Engineer: The target is a uracil DNA glycosylase superfamily protein from Prevotellaceae.

Target sequence: MKHVTFKPWIGENYQTGGIFAKKILVIGESFYCSEEEAVETLTDKVVSDYLAIRNGEPRDNNGGWTNTYLKFERSLKGNETTPEDSLKIWNSIAFYNYLQVPMSGARESGSIIDYKNAEEAFFEVINELHPDLIIVWGVGKLFNNLPNDNWKWGEPLEFDGWPVKNGYYQLKNGKEVRCIAVYHPSTGYQWDWWNKVIESLL

Starting minibinder: VTEQEAKELAEEISENYLPYIPPPMKKWFFELAEAMRKFFSGEDKGMHTEQDVDYMYDNLLDIRDFAKAKREEAEAAQ

This is the structural model for those sequences.
Amino acid sequence: MKHVTFKPWIGENYQTGGIFAKKILVIGESFYCSEEEAVETLTDKVVSDYLAIRNGEPRDNNGGWTNTYLKFERSLKGNETTPEDSLKIWNSIAFYNYLQVPMSGARESGSIIDYKNAEEAFFEVINELHPDLIIVWGVGKLFNNLPNDNWKWGEPLEFDGWPVKNGYYQLKNGKEVRCIAVYHPSTGYQWDWWNKVIESLL
Amino acid sequence: VTEQEAKELAEEISENYLPYIPPPMKKWFFELAEAMRKFFSGEDKGMHTEQDVDYMYDNLLDIRDFAKAKREEAEAAQ
Repeated sequence: MKHVTFKPWIGENYQTGGIFAKKILVIGESFYCSEEEAVETLTDKVVSDYLAIRNGEPRDNNGGWTNTYLKFERSLKGNETTPEDSLKIWNSIAFYNYLQVPMSGARESGSIIDYKNAEEAFFEVINELHPDLIIVWGVGKLFNNLPNDNWKWGEPLEFDGWPVKNGYYQLKNGKEVRCIAVYHPSTGYQWDWWNKVIESLL
Repeated sequence: VTEQEAKELAEEISENYLPYIPPPMKKWFFELAEAMRKFFSGEDKGMHTEQDVDYMYDNLLDIRDFAKAKREEAEAAQ
């Protein structure tokens, strides 16, 4: 992947879909870190640290940031998760952050240029990983800023009267991959409600 | 997002748009508004980061935009 700064996390069982039997690619917006921390292997480190923390292993960066990963994996399982569940889930999926530059502050958000510069990496990732489903963390900050190239809107999708934004990207191999937006999992994320959405598409 | 921006958006939704929000999203609105209030008051005791609050605000914008569109549709149908 020529334009990817932060290599995707690719679960050991991603290629078979693991416990989901479908290839799920999860896309977050950005890392908030120093330039010194912004190394090629950062995504692997973050997911590995999360899994280690779940297993009771101390890490220098313990804190609330793990709630994002925990709430999201619950929405994949449909219930609370054990450390063993966490390992099985994250070994079954791929994950990366869309923006290819680190963000330096909590109120800093990706510029129009940052989003534009991330487009080539995005297409490299989805065309190499060939996901069956893309789940995007965030509606306004991420999903609404994804590339319009090779995109088409899906039929309207509603659960309990609420629309779920969805569409398709055309892959180079001729397949269409469904892409949906969920709310960012760090923020009042109703994982049992989102599980209904996600399971309907698996 | 600032405390004032978060407060203003939550008040706008509460005052103008609640009838146009489906029940599950109405519950989420109140939970998000309370989480942001706790963050700015310090009552959350560091549970959330400023980035988390920015995402909460982004979710409120999505709720507001949906409910505003539904209100406009209802008023146009009268």

Analyst: Every structure and binding outcome here comes from prediction rather than measurement.

Engineer: True or false: the W28N/D62W mutant would outperform the starting design in binding the target.

Analyst: True, it is predicted to, and it becomes the incumbent. In binder helix 2, Trp28 lies against the target's Tyr183, Gln190, Trp193 and Trp194; the smaller Asn28 meets target Trp162 and hydrogen bonds to Tyr183. In helix 3, Trp62 gives up the aspartate's bond to that tyrosine but covers target Val139, Pro163 and Lys165. Either change could supply the gain.

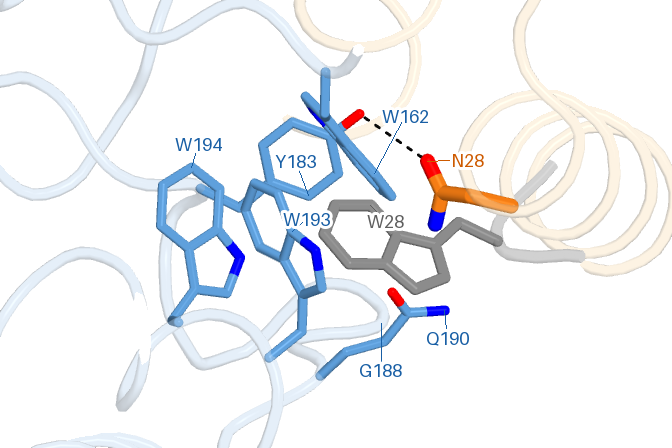
W28N, with the old side chain gray, the new one orange, and target residues including Trp162, Tyr183 and Trp193 blue. Only one of the repeated predictions is pictured each time, with dashes for its possible hydrogen bonds; the text goes by what most predictions agree on, which may be fewer bonds.

Engineer: Is binding preserved, improved or reduced following M25I?

Analyst: Reduced, in the prediction, so Met25 stays. From binder helix 2, it reaches the target's Trp162 and Pro163, whereas isoleucine keeps only Trp162. A flexible, unbranched chain probably fits this nonpolar patch better than a shorter, branched one.

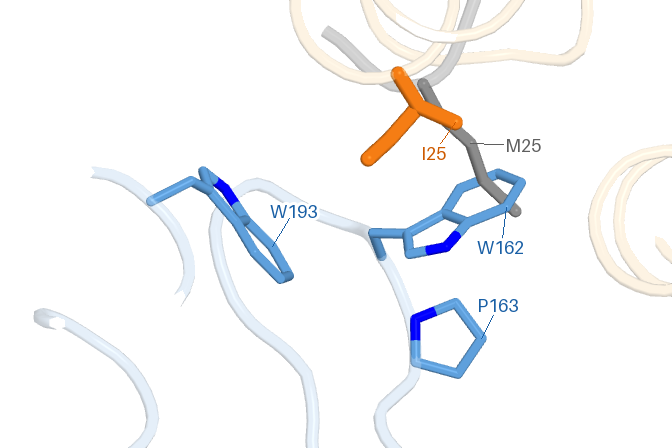
M25I beside target Trp162, Pro163 and Trp193.

Engineer: Tell me whether N59L/W62Q leaves binding better or worse than the incumbent's.

Analyst: Worse, as modelled, and both are dropped. In binder helix 3, Leu59 still rests on target Tyr183 but cannot make asparagine's hydrogen bond to Thr187. Binder Gln62 keeps target Val139 while losing Pro163 and Lys165. The cost could come from the lost bond, the smaller covered surface or both.

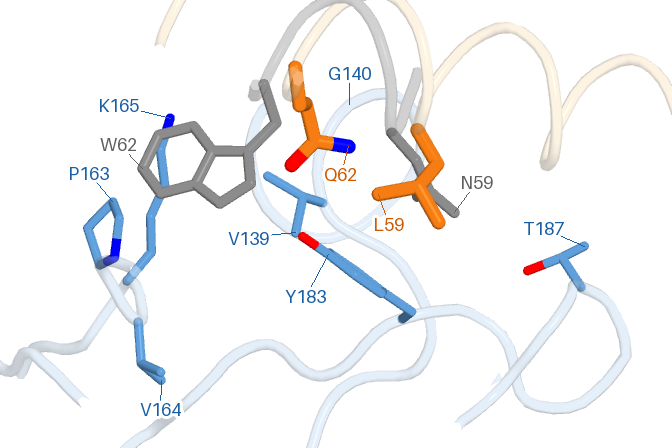
N59L/W62Q with target Val139, Pro163, Lys165, Tyr183 and Thr187.

Engineer: Would H48R likely compromise the binder's hold on the target?

Analyst: Unlikely; the hold is expected to tighten, and Arg48 joins the incumbent. His48, in a binder loop, only grazes target Ser186. Arginine hydrogen bonds to that residue's backbone, so its longer reach seems useful in this setting.

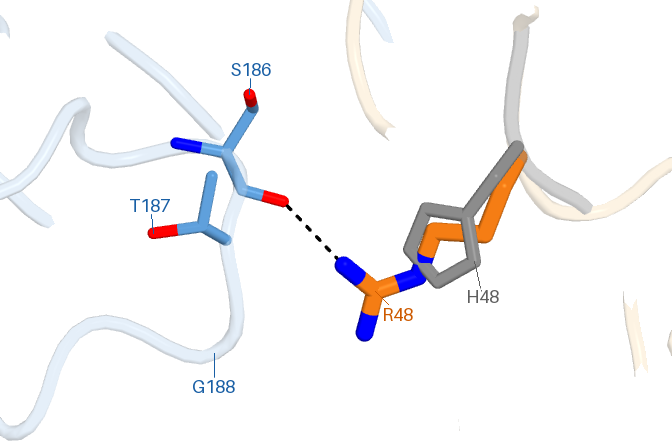
H48R near target Ser186, Thr187 and Gly188.

Engineer: Is this binder improved by W62D?

Analyst: It appears not; predicted binding worsens, so Trp62 stays. Aspartate restores the hydrogen bond to target Tyr183 and keeps Val139, but lets go of Pro163 and Lys165. Binder Met25 also slips off that proline. With these neighbours, the broad ring seems worth more than the bond.

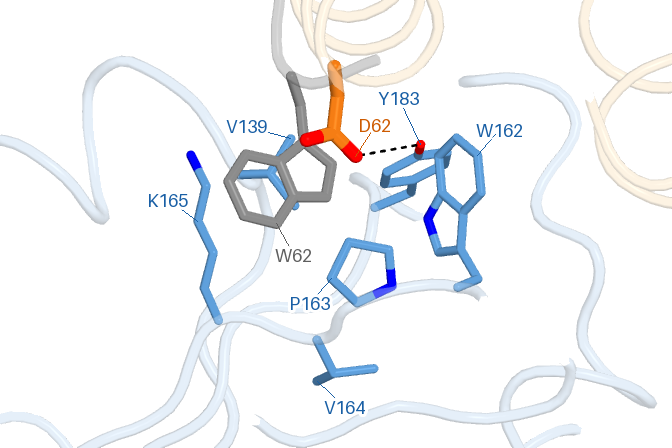
W62D among target Val139, Pro163, Lys165 and Tyr183.

Engineer: How would you characterise the impact of M25F/N59V on the bound state?

Analyst: The modelled bound state is strongly destabilised, and the incumbent stands. Binder Phe25 meets the target's Trp162, Tyr183 and Trp193 but leaves Pro163, while binder Val59 loses the hydrogen bond to target Thr187. Both mutants that replace Asn59 fare worse, suggesting its polar group matters, though neither changes it alone.

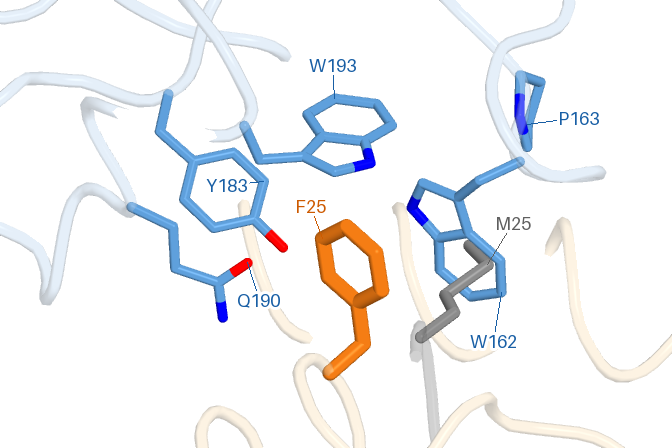
M25F with target Trp162, Pro163, Tyr183 and Trp193.

Engineer: True or false: D52N/Y55M would outperform the incumbent.

Analyst: False, it is predicted to fall far short, and neither change is kept. In the incumbent's helix 3, Asp52 hydrogen bonds to target Ser186, and Tyr55 bonds to target Glu29 while lying against His184 and Thr187. The changes remove a charge and a hydroxyl-bearing ring. The mutant cannot be placed reliably on the target, so its contacts offer no explanation.

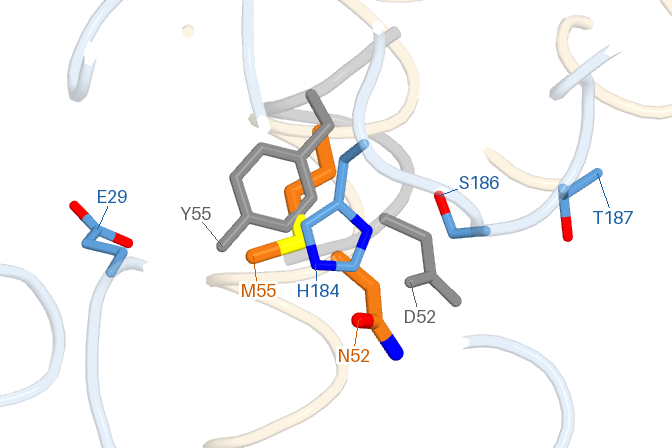
D52N/Y55M with target Glu29, His184, Ser186 and Thr187.

Engineer: Following F66N, is binding preserved, improved or reduced?

Analyst: Improved, by a large predicted margin, so Asn66 is carried forward. Phe66, in binder helix 3, sits against the target's Glu158 and Pro163. Asparagine meets target Trp162 and Pro163 and hydrogen bonds to the proline's backbone, while binder Ile21 and Pro22 settle onto that tryptophan. Removing the bulky ring may let this region seat better, which could matter more than the new bond.

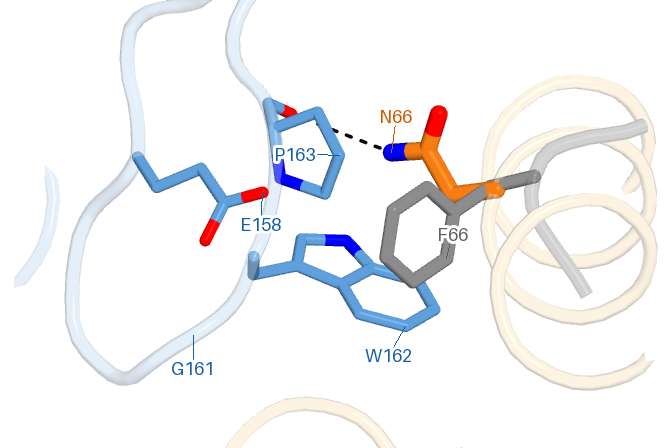
F66N beside target Glu158, Trp162 and Pro163.

Engineer: Does L32A/R48H leave binding better or worse?

Analyst: Better, by prediction, and this mutant becomes the incumbent. Binder position 32, in helix 2, only skims the target around Gly188 with either side chain. Binder His48 hydrogen bonds to target Thr187, replacing arginine's bond to the Ser186 backbone. Binder Met25, Lys27 and Asn28 gain contact with target Tyr183, Gln190 and Gly188 respectively, though Asn28 loses its bond to the tyrosine. Alanine may let the helix sit closer, but the two effects cannot be separated.

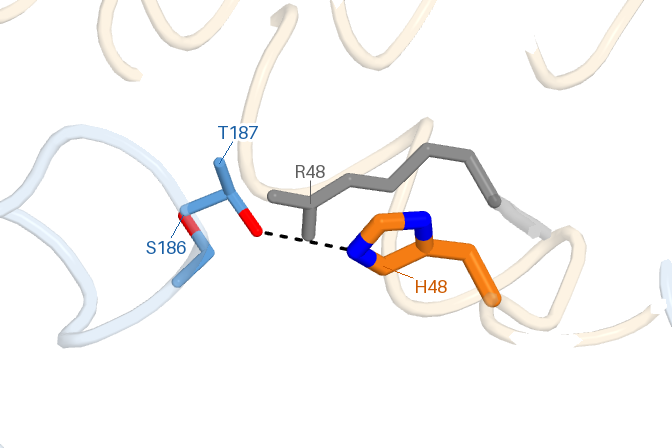
R48H next to target Ser186 and Thr187.

Engineer: Would P24A likely compromise the hold?

Analyst: Unlikely; the computed hold stays about the same, and Pro24 remains. At this position in binder helix 2, proline and alanine both touch target Trp193, so a small nonpolar surface seems sufficient.

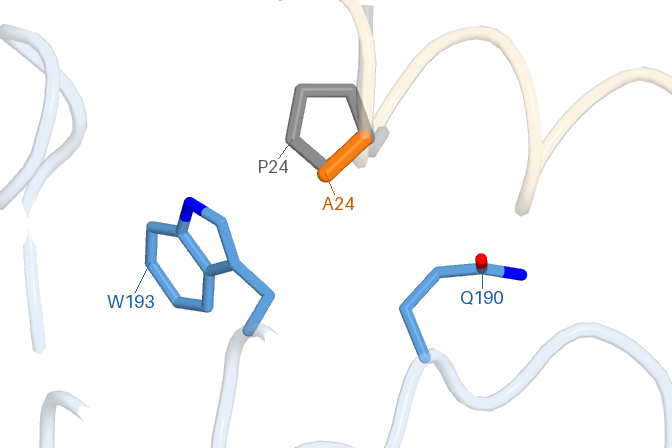
P24A near target Gln190 and Trp193.

Engineer: Is the binder improved by H48Q/N66L?

Analyst: It appears not; predicted binding hardly moves, so neither is adopted. Binder Gln48 makes the same hydrogen bond to target Thr187 as histidine. Binder Leu66 rests on target Trp162 and Pro163 like Asn66, which shows no backbone bond in this incumbent. That suggests position 66 need not be polar.

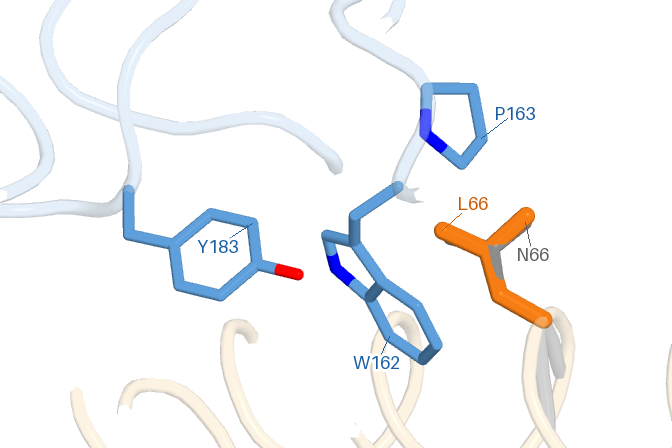
N66L with target Trp162, Pro163 and Tyr183.

Engineer: What impact does V1Q have on the bound state?

Analyst: The modelled bound state is essentially unaltered, and Val1 stays. At the binder's N-terminus, valine only brushes target Arg107, and glutamine finds no lasting partner. There seems to be little to lose here.

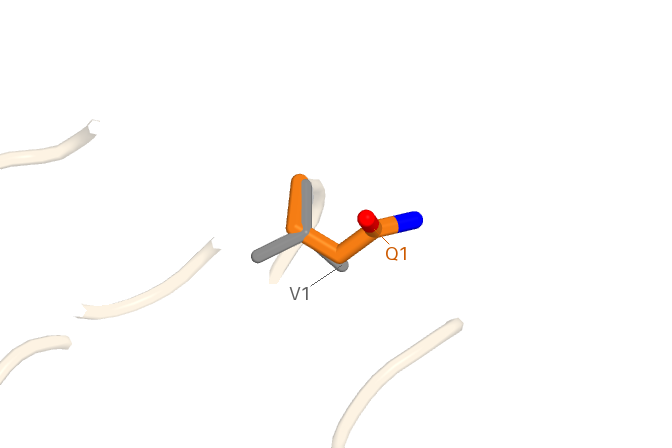
V1Q, with no target residue close enough to draw.

Engineer: True or false: M47L/M56R would bind better than the incumbent.

Analyst: False, it is expected to bind far worse, so both methionines stay. Binder loop position 47 has no steady contact either way. Met56, in binder helix 3, lies against target Thr187, whereas arginine only grazes Ser186 and Thr187. Binder Lys27, Glu31 and Ala35 also lose contact with target Gln190, Gly188 and Thr187. A long, charged side chain may disrupt this close packing, although an indirect effect of Leu47 remains possible.

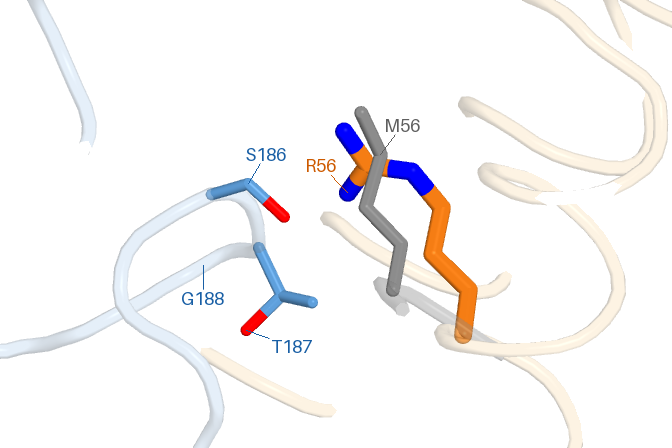
M56R beside target Ser186, Thr187 and Gly188.

Engineer: Is binding preserved, improved or reduced with M25I/A32M?

Analyst: Sharply reduced, in the prediction, and the incumbent holds. Binder Ile25 keeps target Trp162 and Trp193 but misses Tyr183, and binder Met32 makes only glancing contacts. The binder's Lys27, Glu31 and Ala35 again come away from the target. Isoleucine is already unfavourable alone in an earlier mutant, and extra bulk at 32 may add to the cost by displacing helix 2.

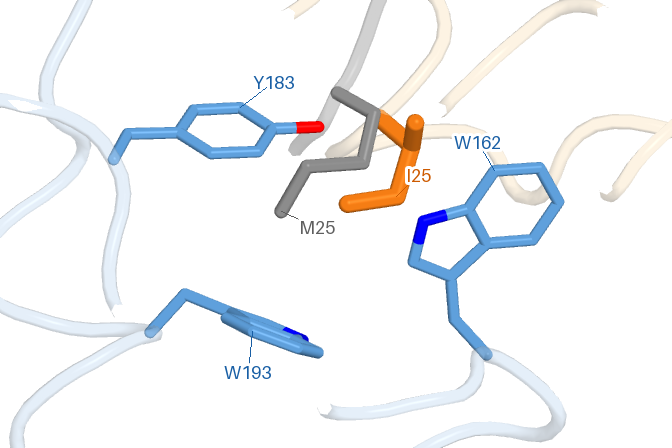
M25I among target Trp162, Tyr183 and Trp193.

Engineer: Tell me whether E50Q makes binding better or worse.

Analyst: Neither; predicted binding looks about equal, and Glu50 is retained. In binder helix 3, it touches target Ala106 and forms both a salt bridge and a backbone hydrogen bond with target Arg107. Glutamine holds none of these steadily, so the contacts do not explain the tie. Competition from water may leave them worth little.

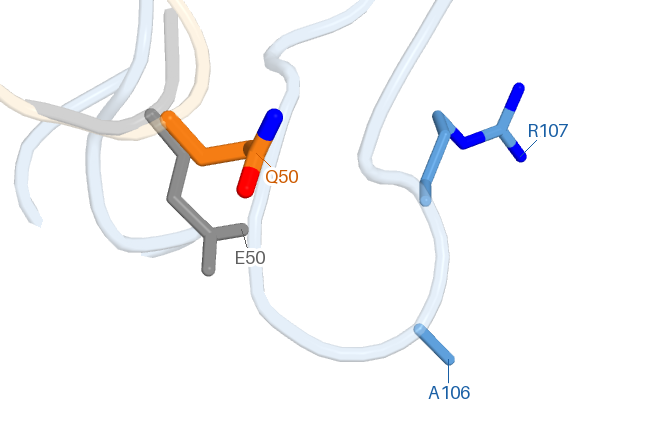
E50Q near target Ala106 and Arg107.

Engineer: Would Y20A likely compromise the binder's hold?

Analyst: Unlikely; the hold is predicted to stay much the same, and Tyr20 remains. This binder loop position only skims target Trp162 with either side chain, so the ring apparently adds little to the interface.

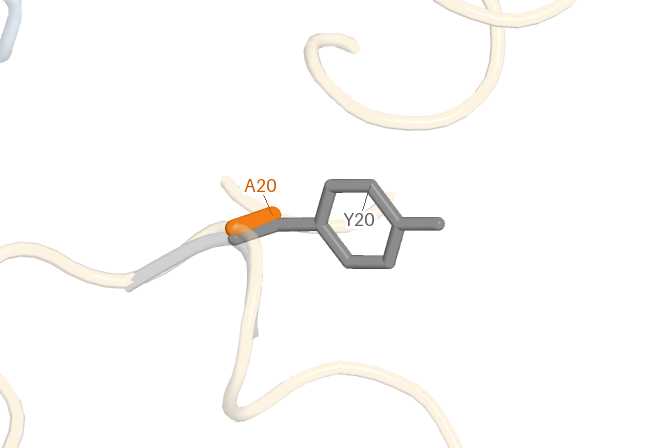
Y20A, with no target residue near enough to be shown.

Engineer: Is the present incumbent improved by W62D?

Analyst: It appears so; predicted binding strengthens, and Asp62 is adopted. Binder Trp62 now lies against target Val139, Lys165 and Tyr183, without its earlier Pro163 contact. Aspartate keeps target Val139 and Tyr183 and hydrogen bonds to the tyrosine, while binder Tyr55 and Asp58 regain target Lys141. The same change is unfavourable before F66N and L32A/R48H, so the preference depends on the surroundings. Perhaps tryptophan loses its advantage once it no longer covers the proline.

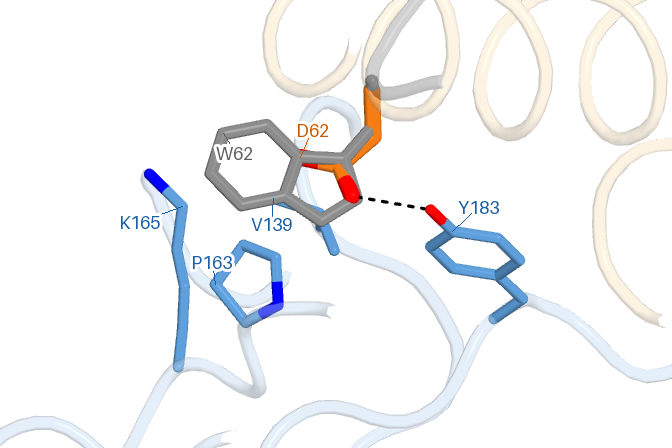
W62D with target Val139, Pro163, Lys165 and Tyr183.

Engineer: Which design is best overall?

Analyst: That last mutant, which differs from the start by W28N/L32A/F66N. It is predicted to bind far better than the start, and its interface is modelled with confidence.

Final sequence: VTEQEAKELAEEISENYLPYIPPPMKKNFFEAAEAMRKFFSGEDKGMHTEQDVDYMYDNLLDIRDNAKAKREEAEAAQ

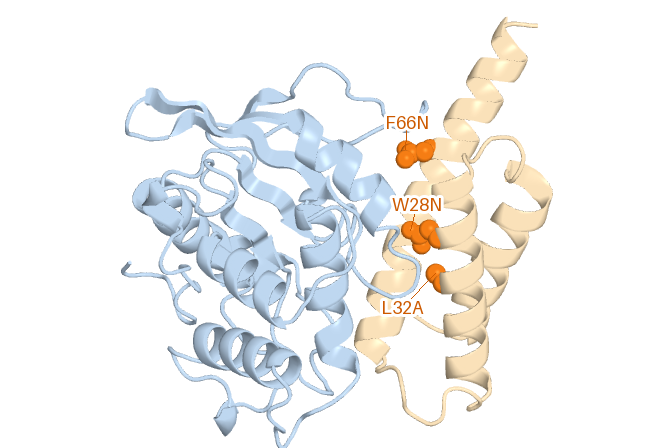
The final complex, with the target pale blue, the binder pale orange and the side chains that differ from the start as orange spheres.

Engineer: What does this target want from a binder?

Analyst: The predictions favour two helices seated closely against the target's loops, with helix 3 supplying most of the hydrogen bonds. Binder Tyr55 bonds to target Glu29, Asp58 to the target backbone at Gly140 and Lys141, Asn59 to target His184 and Ser186, and Asp62 to target Tyr183. Support for keeping Tyr55 and Asn59 comes from paired changes, and for Asp58 from the model alone. Position 62 favours aspartate here but tryptophan in an earlier background, so it deserves another look whenever its surroundings change.

They also favour nonpolar packing around the target's Trp162, Tyr183 and Trp193, supplied by a flexible Met25 on the binder along with Pro22, Pro24 and Ile63. Binder Met56 and Ala35 cover target Thr187. At binder position 66, asparagine is strongly preferred to phenylalanine, and leucine appears acceptable. Small residues at binder 28 and 32 accompany gains, though neither is tested alone.

The predictions argue against isoleucine at binder 25 and, less certainly because the changes are paired, against nonpolar residues at 59, arginine at 56, bulk at 32 and replacing Asp52 and Tyr55 together. Binder positions 1, 20, 24 and 50 tolerate the changes tried, with little effect on predicted binding.